A nanobody against a Nitrospira STAS/SEC14 domain-containing protein

The surface covered by this nanobody consisted of a helix near the target's C-terminus, the acidic tail following it, and a neighbouring patch of charged side chains. All effects on binding described here were predicted from computed structures, and neither structures nor effects were measured.

Target sequence: MSYNLKVIPISEFLRSDVTGVVDLKASRELLKGLIEICAKENLDRILIDGREASSSASTVDVWTLANDLGTLGLSRDYRVAVLNRPKDDFDRMAFLELCATNRGYQLRAFRGFEEAFTWLTAGDEVGE

Starting nanobody: EVQLVESGGGLVQAGGSLRLSCVASGISISRRALAWYRQPPGNERDWVATISRKRTFYADSVKGRFTVSRDNAKNTLYLQMNSLEPEDTATYYCWDAETRIWGQGTLVTVSS

In silico complex, binder last:
Amino acid sequence: MSYNLKVIPISEFLRSDVTGVVDLKASRELLKGLIEICAKENLDRILIDGREASSSASTVDVWTLANDLGTLGLSRDYRVAVLNRPKDDFDRMAFLELCATNRGYQLRAFRGFEEAFTWLTAGDEVGE
Amino acid sequence: EVQLVESGGGLVQAGGSLRLSCVASGISISRRALAWYRQPPGNERDWVATISRKRTFYADSVKGRFTVSRDNAKNTLYLQMNSLEPEDTATYYCWDAETRIWGQGTLVTVSS
């Protein structure tokens, strides 16, 4: 495992700061752990700040991760925002977003913290 | 189809005030998270303010001077800008979080 994780529960969502290099195995462990914390804290909004991280995951790895989301405990009620800064890492997470969205999950890739933050608060306004 | 149309930009002297409007169509703004951004000349877009059902949030550079609000009856988002400074000169955009749609922007120029 070649990454570091800092988890900060905030009243409305769980923030996770990730640094280092993240592969498929690490991605599964990270997401499963964050979902478990959310369950304990009665949260369903996750911000993964990976702007200081990079990924070694392949396109097949990303597709595989998307297939595993339900097994990892992600519910379709959750919103997961992923921040990346380098273009290749952002594009990889945008592909994960496409795969996740096709499976009914609310996972989105962002480059900006404030866009991600705004979107994570928007779920409270749907369906009224 | 969702559209966001900003208006109310113009030339204003430093210390002055201006109110921007963002009229939405194709969505109801009453329950949505929306944001204002600005793009100073030659620079990237910067976040200005967010409004959600529960709260408002502001960039440090505008806190206390700018106020975001919405008028549900007019389906319009507002940005009230007070105590304007030359550094507030920018094209201002509204943004809808769910659709990721931007308006076309409205130019604000603050002269000294």
């Amino acid at each position: 495992m070649s990454y570091n994780l800092k988890v900060i529960p905030i009243s409305e969502f769980l923030r996770s700061d990730v640094t280092g290099v993240v592969d498929l195995k690490a991605s599964r462990e990270l997401l499963k752990g964050l979902i478990e914390i959310c369950a304990k804290e009665n949260l369903d909004r996750i911000l993964i700040d990976g702007r200081e991280a990079s990924s070694s995951a392949s396109t097949v790895d990303v597709w595989t991760l998307a297939n595993d989301l339900g097994t990892l405990g992600l519910s379709r009620d959750y919103r997961v925002a992923v921040l990346n800064r380098p273009k290749d890492d952002f594009d990889r997470m945008a592909f994960l977003e496409l795969c996740a969205t096709n499976r009914g999950y609310q996972l989105r890739a962002f480059r900006g913290f404030e866009e991600a933050f705004t979107w994570l608060t928007a779920g409270d306004e749907v369906g009224e | 189809e969702v559209q966001l149309v900003e208006s109310g930009g113009g030339l204003v002297q430093a210390g002055g005030s201006l109110r921007l409007s963002c009229v939405a169509s194709g969505i109801s703004i009453s329950r949505r998270a929306l944001a204002w951004y600005r793009q100073p000349p030659g620079n990237e877009r910067d976040w200005v303010a967010t409004i959600s059902r529960k709260r408002t949030f502001y960039a440090d550079s505008v806190k206390g001077r700018f106020t975001v609000s919405r008028d549900n009856a007019k389906n319009t988002l507002y940005l009230q800008m007070n105590s304007l400074e030359p550094e507030d000169t920018a094209t201002y955009y509204c943004w809808d979080a769910e659709t990721r749609i931007w308006g076309q922007g409205t130019l604000v120029t603050v002269s000294s």

Residues are numbered sequentially along each chain, without an antibody numbering scheme. At the start, the nanobody's framework, CDR2 and CDR3 lay against the target's helix from Glu114 to Thr121. CDR1 and CDR2 reached the tail, while CDR3 formed salt bridges with the target's Arg79, Glu97 and Arg108. Each trial mutated the best nanobody so far, called the baseline, and was compared with it.

Trial 1. Arg53Ser shortened a CDR2 side chain that had rested against the target's Glu125 and formed a salt bridge with its Glu128. The mutation was predicted to improve binding, and the variant became the baseline. The serine only grazed the target's Asp124 and Glu125, so the contacts offered no clear explanation. Perhaps a salt bridge to an exposed tail had been worth little, and a smaller residue fitted more easily.

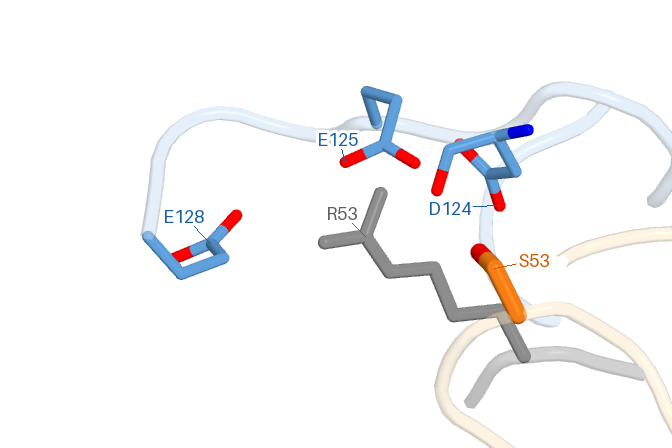
Arg53Ser near the target's Asp124, Glu125 and Glu128, with the old side chain in gray, the new one in orange and target residues in blue. Here and below, any dashes link polar atoms that lie close in one sampled model; the discussion ignores those that don't recur across predictions.

Trial 2. Ala33Leu enlarged a CDR1 residue whose methyl group had sat against the target's Thr118 and Ala122. This variant ranked far worse and was discarded. It could not be placed confidently on the target, probably because there was too little room between CDR1 and the helix for a branched leucine.

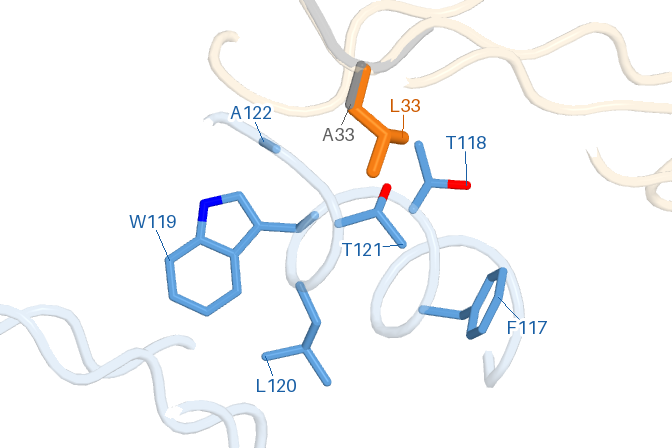
Ala33Leu overlaid on the baseline pose, with target residues Phe117 to Ala122.

Trial 3. Ser28Ala removed a hydroxyl from a CDR1 position that had made no consistent contact with the target. Predicted binding was essentially unchanged, and the serine stayed. Alanine made no lasting contact either, as suited a position outside the interface.

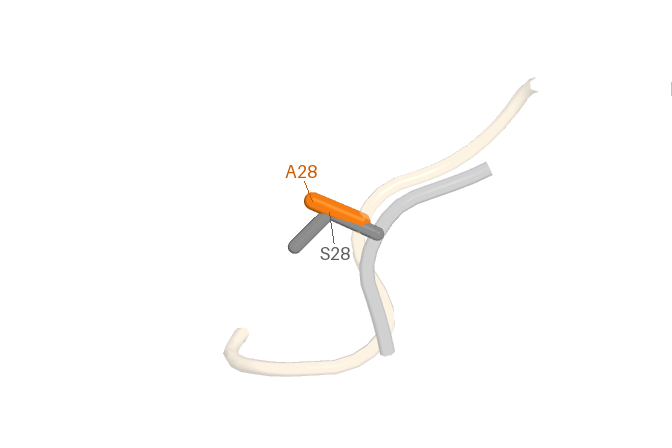
Ser28Ala, with no target residue close enough to be drawn.

Trial 4. Ser30Arg/Ala33Gly/Lys54Arg combined two CDR1 mutations with one in CDR2. Ser30 had lacked a regular partner, Ala33 had leaned on the target's Thr118 and Ala122, and Lys54 had brushed its Glu125. The modelled interaction got stronger, and all three were carried forward. Arg30 still had no partner, Gly33 touched the same two residues only lightly, and Arg54 skimmed the target's Glu125 and Glu128. Nearby, the nanobody's Arg31 gained a backbone-to-backbone hydrogen bond with the target's Gly123. Losing the methyl group may have let CDR1 approach the tail, although no single mutation could be credited.

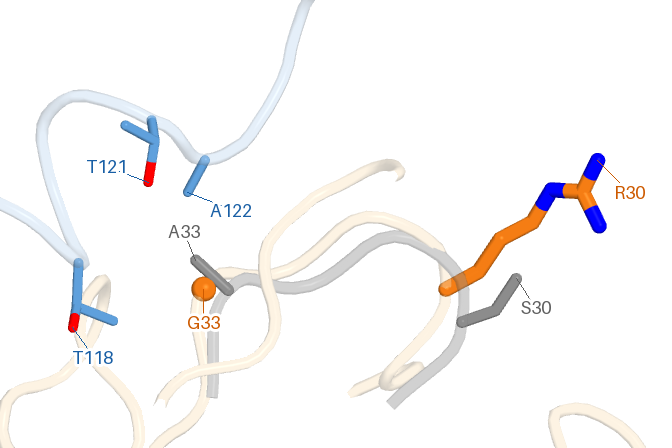
Ala33Gly and Ser30Arg, with the target's Thr118, Thr121 and Ala122.

Trial 5. Gly33Glu/Leu34Glu/Ser52Lys introduced charges close to the helix. In CDR1, Gly33 had grazed the target's Thr118 and Ala122, and Leu34 its Thr118, while Ser52 in CDR2 had pressed against its Thr121. The combination was predicted to impair binding severely and was dropped. No reliable pose emerged. Long, charged side chains probably suited this uncharged stretch poorly, and replacing a normally inward-facing leucine may also have disturbed the nanobody's core.

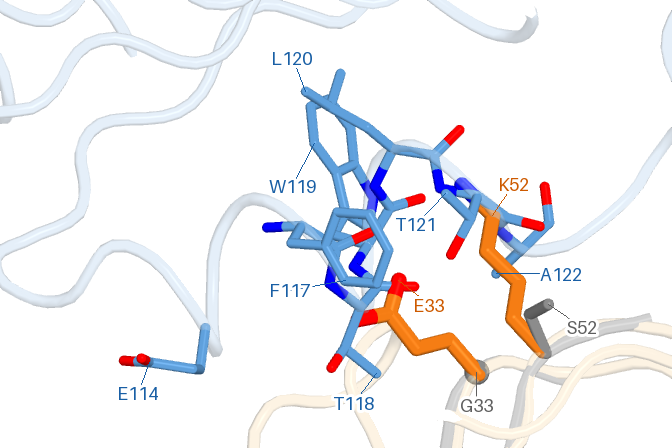
Ser52Lys and Gly33Glu overlaid on the baseline pose, with the target's Glu114 and Phe117 to Ala122.

Trial 6. Gly33Ala/Ser53Arg/Arg54Thr restored two starting residues and shortened a third. All three positions had made only light contacts: Gly33 with the target's Thr118 and Ala122, Ser53 with its Thr121 to Gly123, and Arg54 with its Glu125 and Glu128. The variant was predicted to bind more weakly, so the baseline stood. Ala33 regained its packing, Arg53 lay against the target's Asp124 and Glu125, and Thr54 just reached Asp124. However, the nanobody's Arg31 lost its backbone bond to the target's Gly123, and its Arg55 lost contact with the target's Glu12. Extra bulk at 33 and 53 may have held the loops away, at a cost exceeding the local gains.

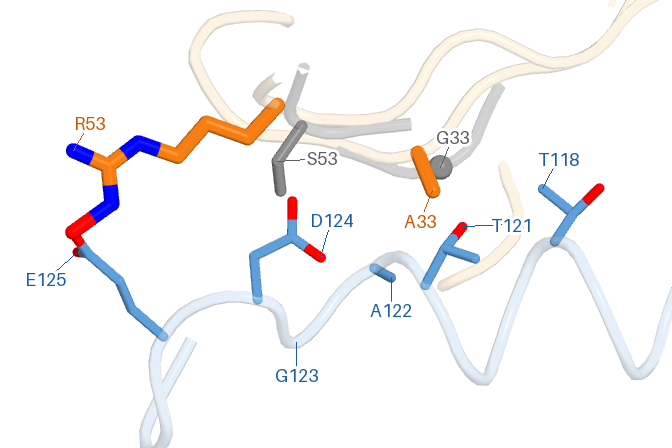
Ser53Arg and Gly33Ala, with the target's Thr118 and Thr121 to Glu125.

Trial 7. Gly33Lys/Arg54Ser/Ala97Ser altered all three CDRs. Gly33 had been just in reach of the target's Thr118 and Ala122, and Arg54 of its tail glutamates. Ala97 had nestled against the target's Thr118 and Trp119, with a backbone hydrogen bond to its Arg108. The modelled interaction got much weaker, and the mutations were abandoned. The binding position became uncertain. Given the leucine result, lysine at 33 was a natural suspect, though the other changes could have contributed.

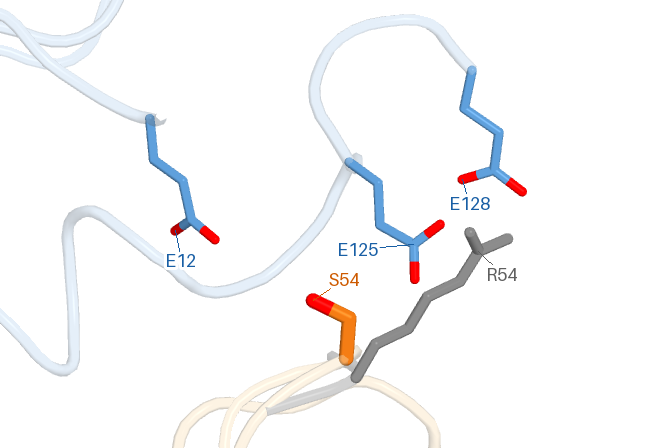
Arg54Ser overlaid on the baseline pose, with the target's Glu12, Glu125 and Glu128.

Trial 8. Arg32Ile/Arg54Gln/Arg100Lys replaced three arginines. Arg32 in CDR1 had brushed the target's Ala122, and Arg54 its Glu125 and Glu128. Arg100 in CDR3 had formed a salt bridge with the target's Glu97 while lying against its Arg108, despite their like charges. The set was predicted to destabilize the complex greatly and was not kept. No convincing arrangement was found. Lysine preserved the charge at 100 but lacked arginine's flat guanidinium group, which may have mattered, as may the loss of two positive charges near the acidic tail.

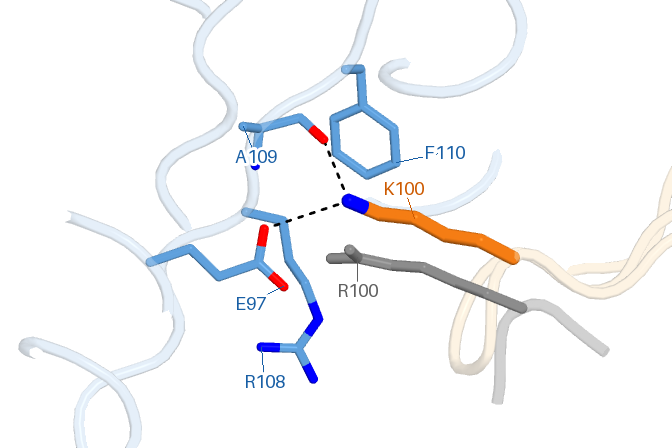
Arg100Lys with the target's Glu97, Arg108, Ala109 and Phe110.

Trial 9. Arg31Lys/Arg54Val/Arg100Asn changed the residue whose backbone had bonded to the target's Gly123, the one skirting its tail glutamates, and the partner of its Glu97 and Arg108. The variant ranked far below the baseline and was set aside. Without a trustworthy pose, the cause remained open, but a short, neutral asparagine could not have replaced the salt bridge at 100.

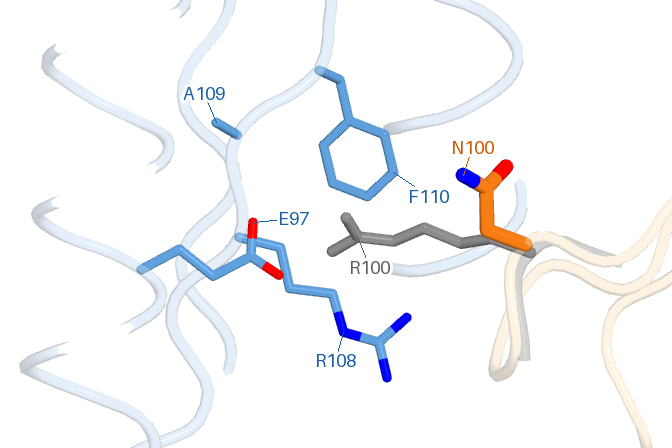
Arg100Asn overlaid on the baseline pose, with the target's Glu97 and Arg108 to Phe110.

Trial 10. Phe57Glu put an acid in place of a CDR2 ring that had rested on the target's Phe117. The ranking hardly moved, and the baseline kept its phenylalanine. Glutamate also lay against Phe117, presumably through its methylene groups, suggesting that an aromatic pair was unnecessary. The nanobody's Arg55 now reached Phe117 too, while its Arg54 met the target's Glu12 and came near the like-charged Arg45.

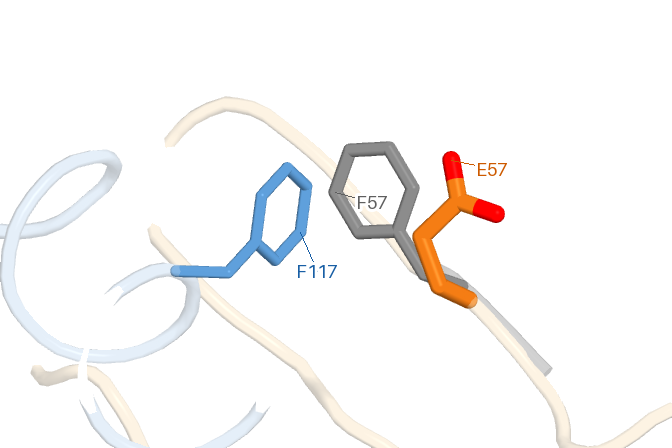
Phe57Glu beside the target's Phe117.

Trial 11. Arg32Ser trimmed a CDR1 residue that had made only marginal contact with the target's Ala122. The variant was predicted to bind about as tightly as before and was not adopted. Serine kept the same faint contact, so the long, charged side chain had apparently contributed little.

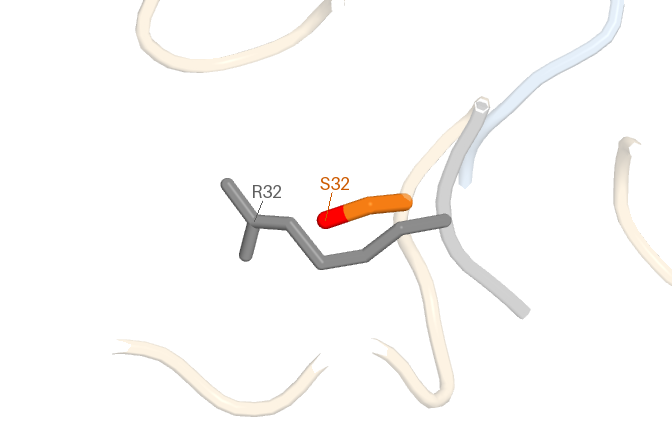
Arg32Ser, with no target residue near enough to be shown.

Trial 12. Ser52Tyr/Ser53Lys/Ala97Tyr enlarged three small residues. Ser52 had sat against the target's Thr121, Ser53 had skimmed its Thr121 to Gly123, and Ala97 had touched its Thr118 and Trp119 while bonding to Arg108 through the backbone. Binding was predicted to be far weaker, and the baseline remained. The nanobody had no well-defined placement, plausibly because tyrosine rings could not fit where small side chains already met the helix.

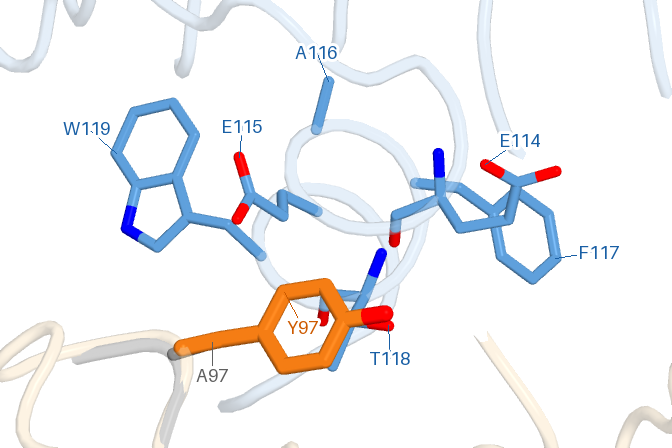
Ala97Tyr overlaid on the baseline pose, with target residues Glu114 to Trp119.

Trial 13. Gly33Asp/Ser53Asp/Arg100Lys placed acids at two positions that had lightly touched the end of the target's helix, and again replaced the partner of its Glu97 and Arg108. This was predicted to impair binding heavily, and none of it was retained. No dependable pose was obtained. Crowding at 33, repulsion from the acidic tail and loss of the guanidinium group were all possible causes.

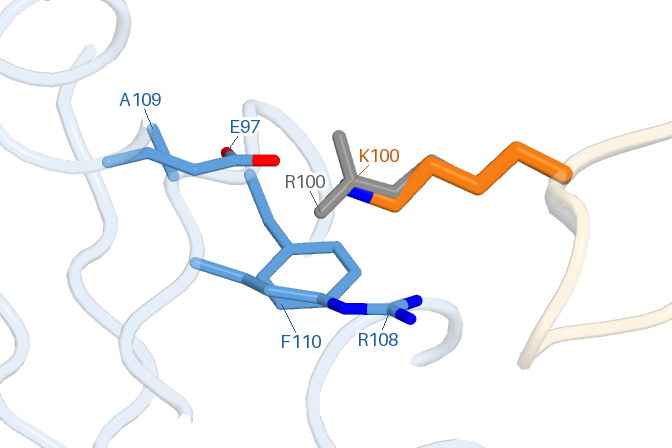
Arg100Lys overlaid on the baseline pose, near the target's Glu97, Arg108, Ala109 and Phe110.

Trial 14. Arg31Lys/Arg55Val/Phe57Glu changed one residue in CDR1 and two in CDR2. Arg31 had made the backbone bond to the target's Gly123, Arg55 had packed and formed a salt bridge with its Glu12, and Phe57 had lain on its Phe117. Together they were predicted to stabilize the complex, giving a new baseline. Lys31 kept the backbone bond and added a salt bridge to the target's Asp124. Val55 traded its salt bridge for packing across the target's Glu12, Phe117 and Thr121, and Glu57 stayed on Phe117. The nanobody's Arg54 gained a salt bridge to the target's Asp44 and lay against the like-charged Arg45. Since Phe57Glu alone had been neutral, the gain probably involved the lysine, the valine or the combination.

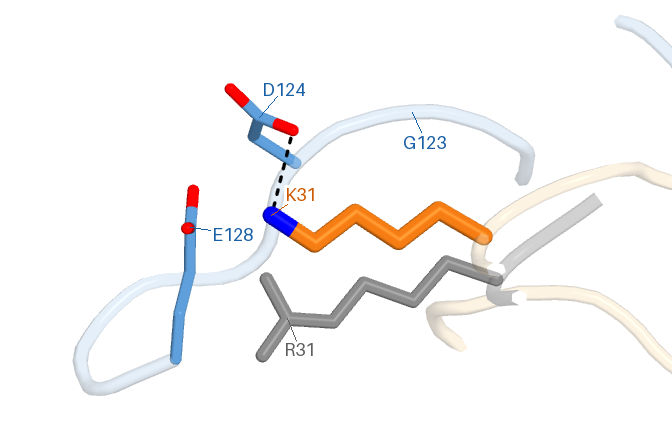
Arg31Lys with the target's Gly123, Asp124 and Glu128.

Trial 15. Arg100Glu reversed the charge of the CDR3 residue that had paired with the target's Glu97 and lain close to its Arg108. The variant ranked far worse and was rejected. Glu100 did form a salt bridge with Arg108, and the framework's Tyr37 gained a hydrogen bond to the target's Glu115, but the Glu97 bridge and the packing against Arg108 were gone. Those arginine contacts had apparently outweighed any repulsion. Moreover, the nanobody's Glu98 had already supplied Arg108 with an acidic partner.

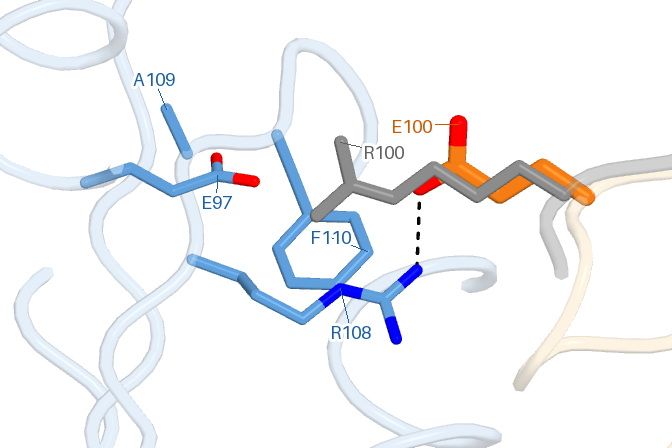
Arg100Glu with the target's Glu97 and Arg108 to Phe110.

Trial 16. Lys31Arg/Ser52Thr/Arg100Asp combined two conservative swaps with a charge reversal. Lys31 had engaged the target's Gly123 and Asp124, and Arg100 its Glu97 and Arg108. Ser52 had by now been hydrogen bonding to both the backbone and side chain of the target's Thr121, while touching its Ala122. The modelled interaction weakened sharply, leaving the baseline in place. The pose could not be established with confidence. An acid at 100 was a likely cause, given the glutamate result, and threonine's extra methyl may have crowded position 52.

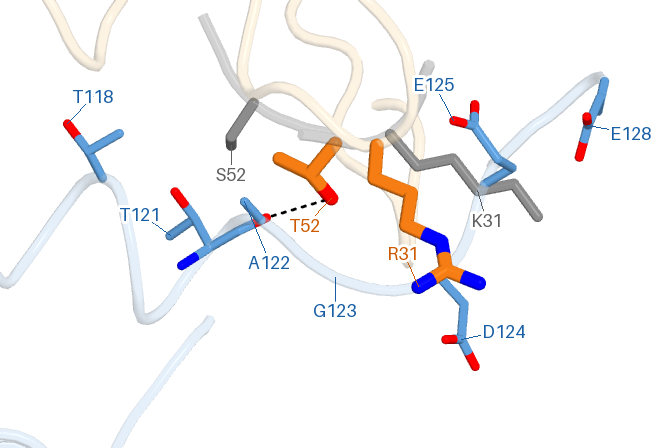
Lys31Arg and Ser52Thr, with the target's Thr118, Thr121 to Glu125, and Glu128.

Trial 17. Ser52Phe/Ser53Thr/Arg54Tyr rewrote three consecutive CDR2 residues. Ser52 had hydrogen bonded to the target's Thr121, and Ser53 to the backbone of its Thr121 and Gly123. Arg54 had paired with the target's Asp44, rested against its Arg45 and made a backbone bond to its Thr121. The variant was predicted to bind much more weakly and was not taken up. No credible pose remained, probably because the bulkier residues disrupted this close-fitting network of hydrogen bonds.

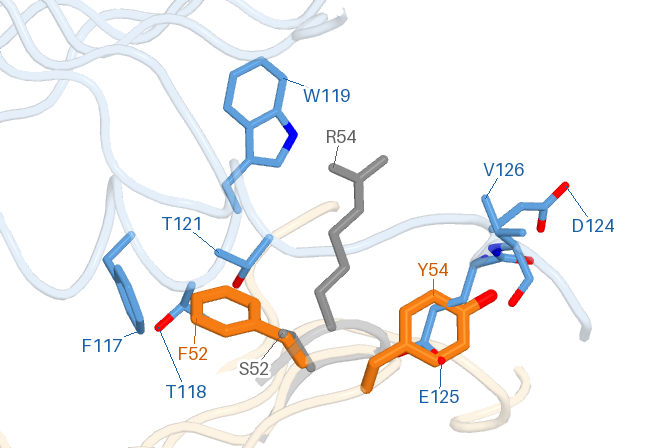
Arg54Tyr and Ser52Phe overlaid on the baseline pose, with the target's Phe117 to Trp119, Thr121, and Asp124 to Val126.

The best design overall came from trial 14 and carried Ser30Arg/Arg31Lys/Ala33Gly/Arg53Ser/Lys54Arg/Arg55Val/Phe57Glu. It ranked far better than the starting nanobody, with a confidently predicted interface.

Final nanobody: EVQLVESGGGLVQAGGSLRLSCVASGISIRKRGLAWYRQPPGNERDWVATISSRVTEYADSVKGRFTVSRDNAKNTLYLQMNSLEPEDTATYYCWDAETRIWGQGTLVTVSS

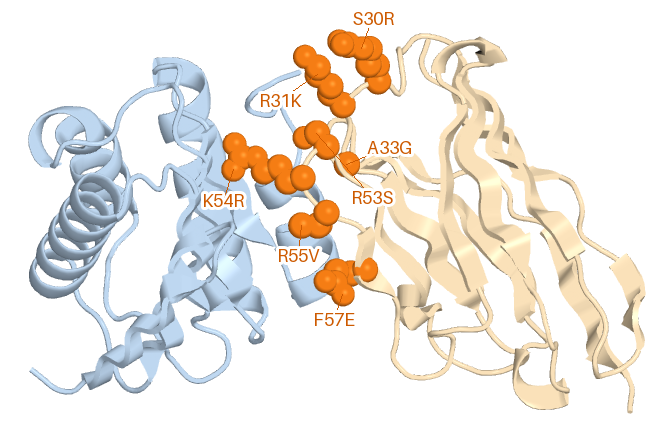
The whole final complex, with the target in pale blue, the nanobody in pale orange and side chains that differ from the start as orange spheres.

The predictions favored a close fit to the target's helix. The nanobody's Trp47, Thr50, Trp95 and Ala97 covered that helix, with Thr50 hydrogen bonding to the target's Thr118. Small residues suited the approach to its end: glycine or alanine at nanobody position 33, and serines at 52 and 53, whose hydroxyls could bond to the target around Thr121. Valine at 55 offered compact packing against the target's Phe117, while 57 accepted either phenylalanine or glutamate.

Around this centre, the predictions favored specific charge pairs. The nanobody's Lys31 and Arg54 met the target's Asp124 and Asp44, although both arrived alongside other mutations. In CDR3, Glu98 paired with the target's Arg79 and Arg108, and Arg100 with its Glu97. Positions 28 and 32 seemed to matter little.

The clearest things to avoid, according to the predictions, were bulk beyond alanine at 33 and an acid in place of Arg100. Every variant that replaced Arg100, even with lysine, ranked far worse, as did every variant that enlarged Ser52 or Ala97, though most of that evidence came from combined mutations.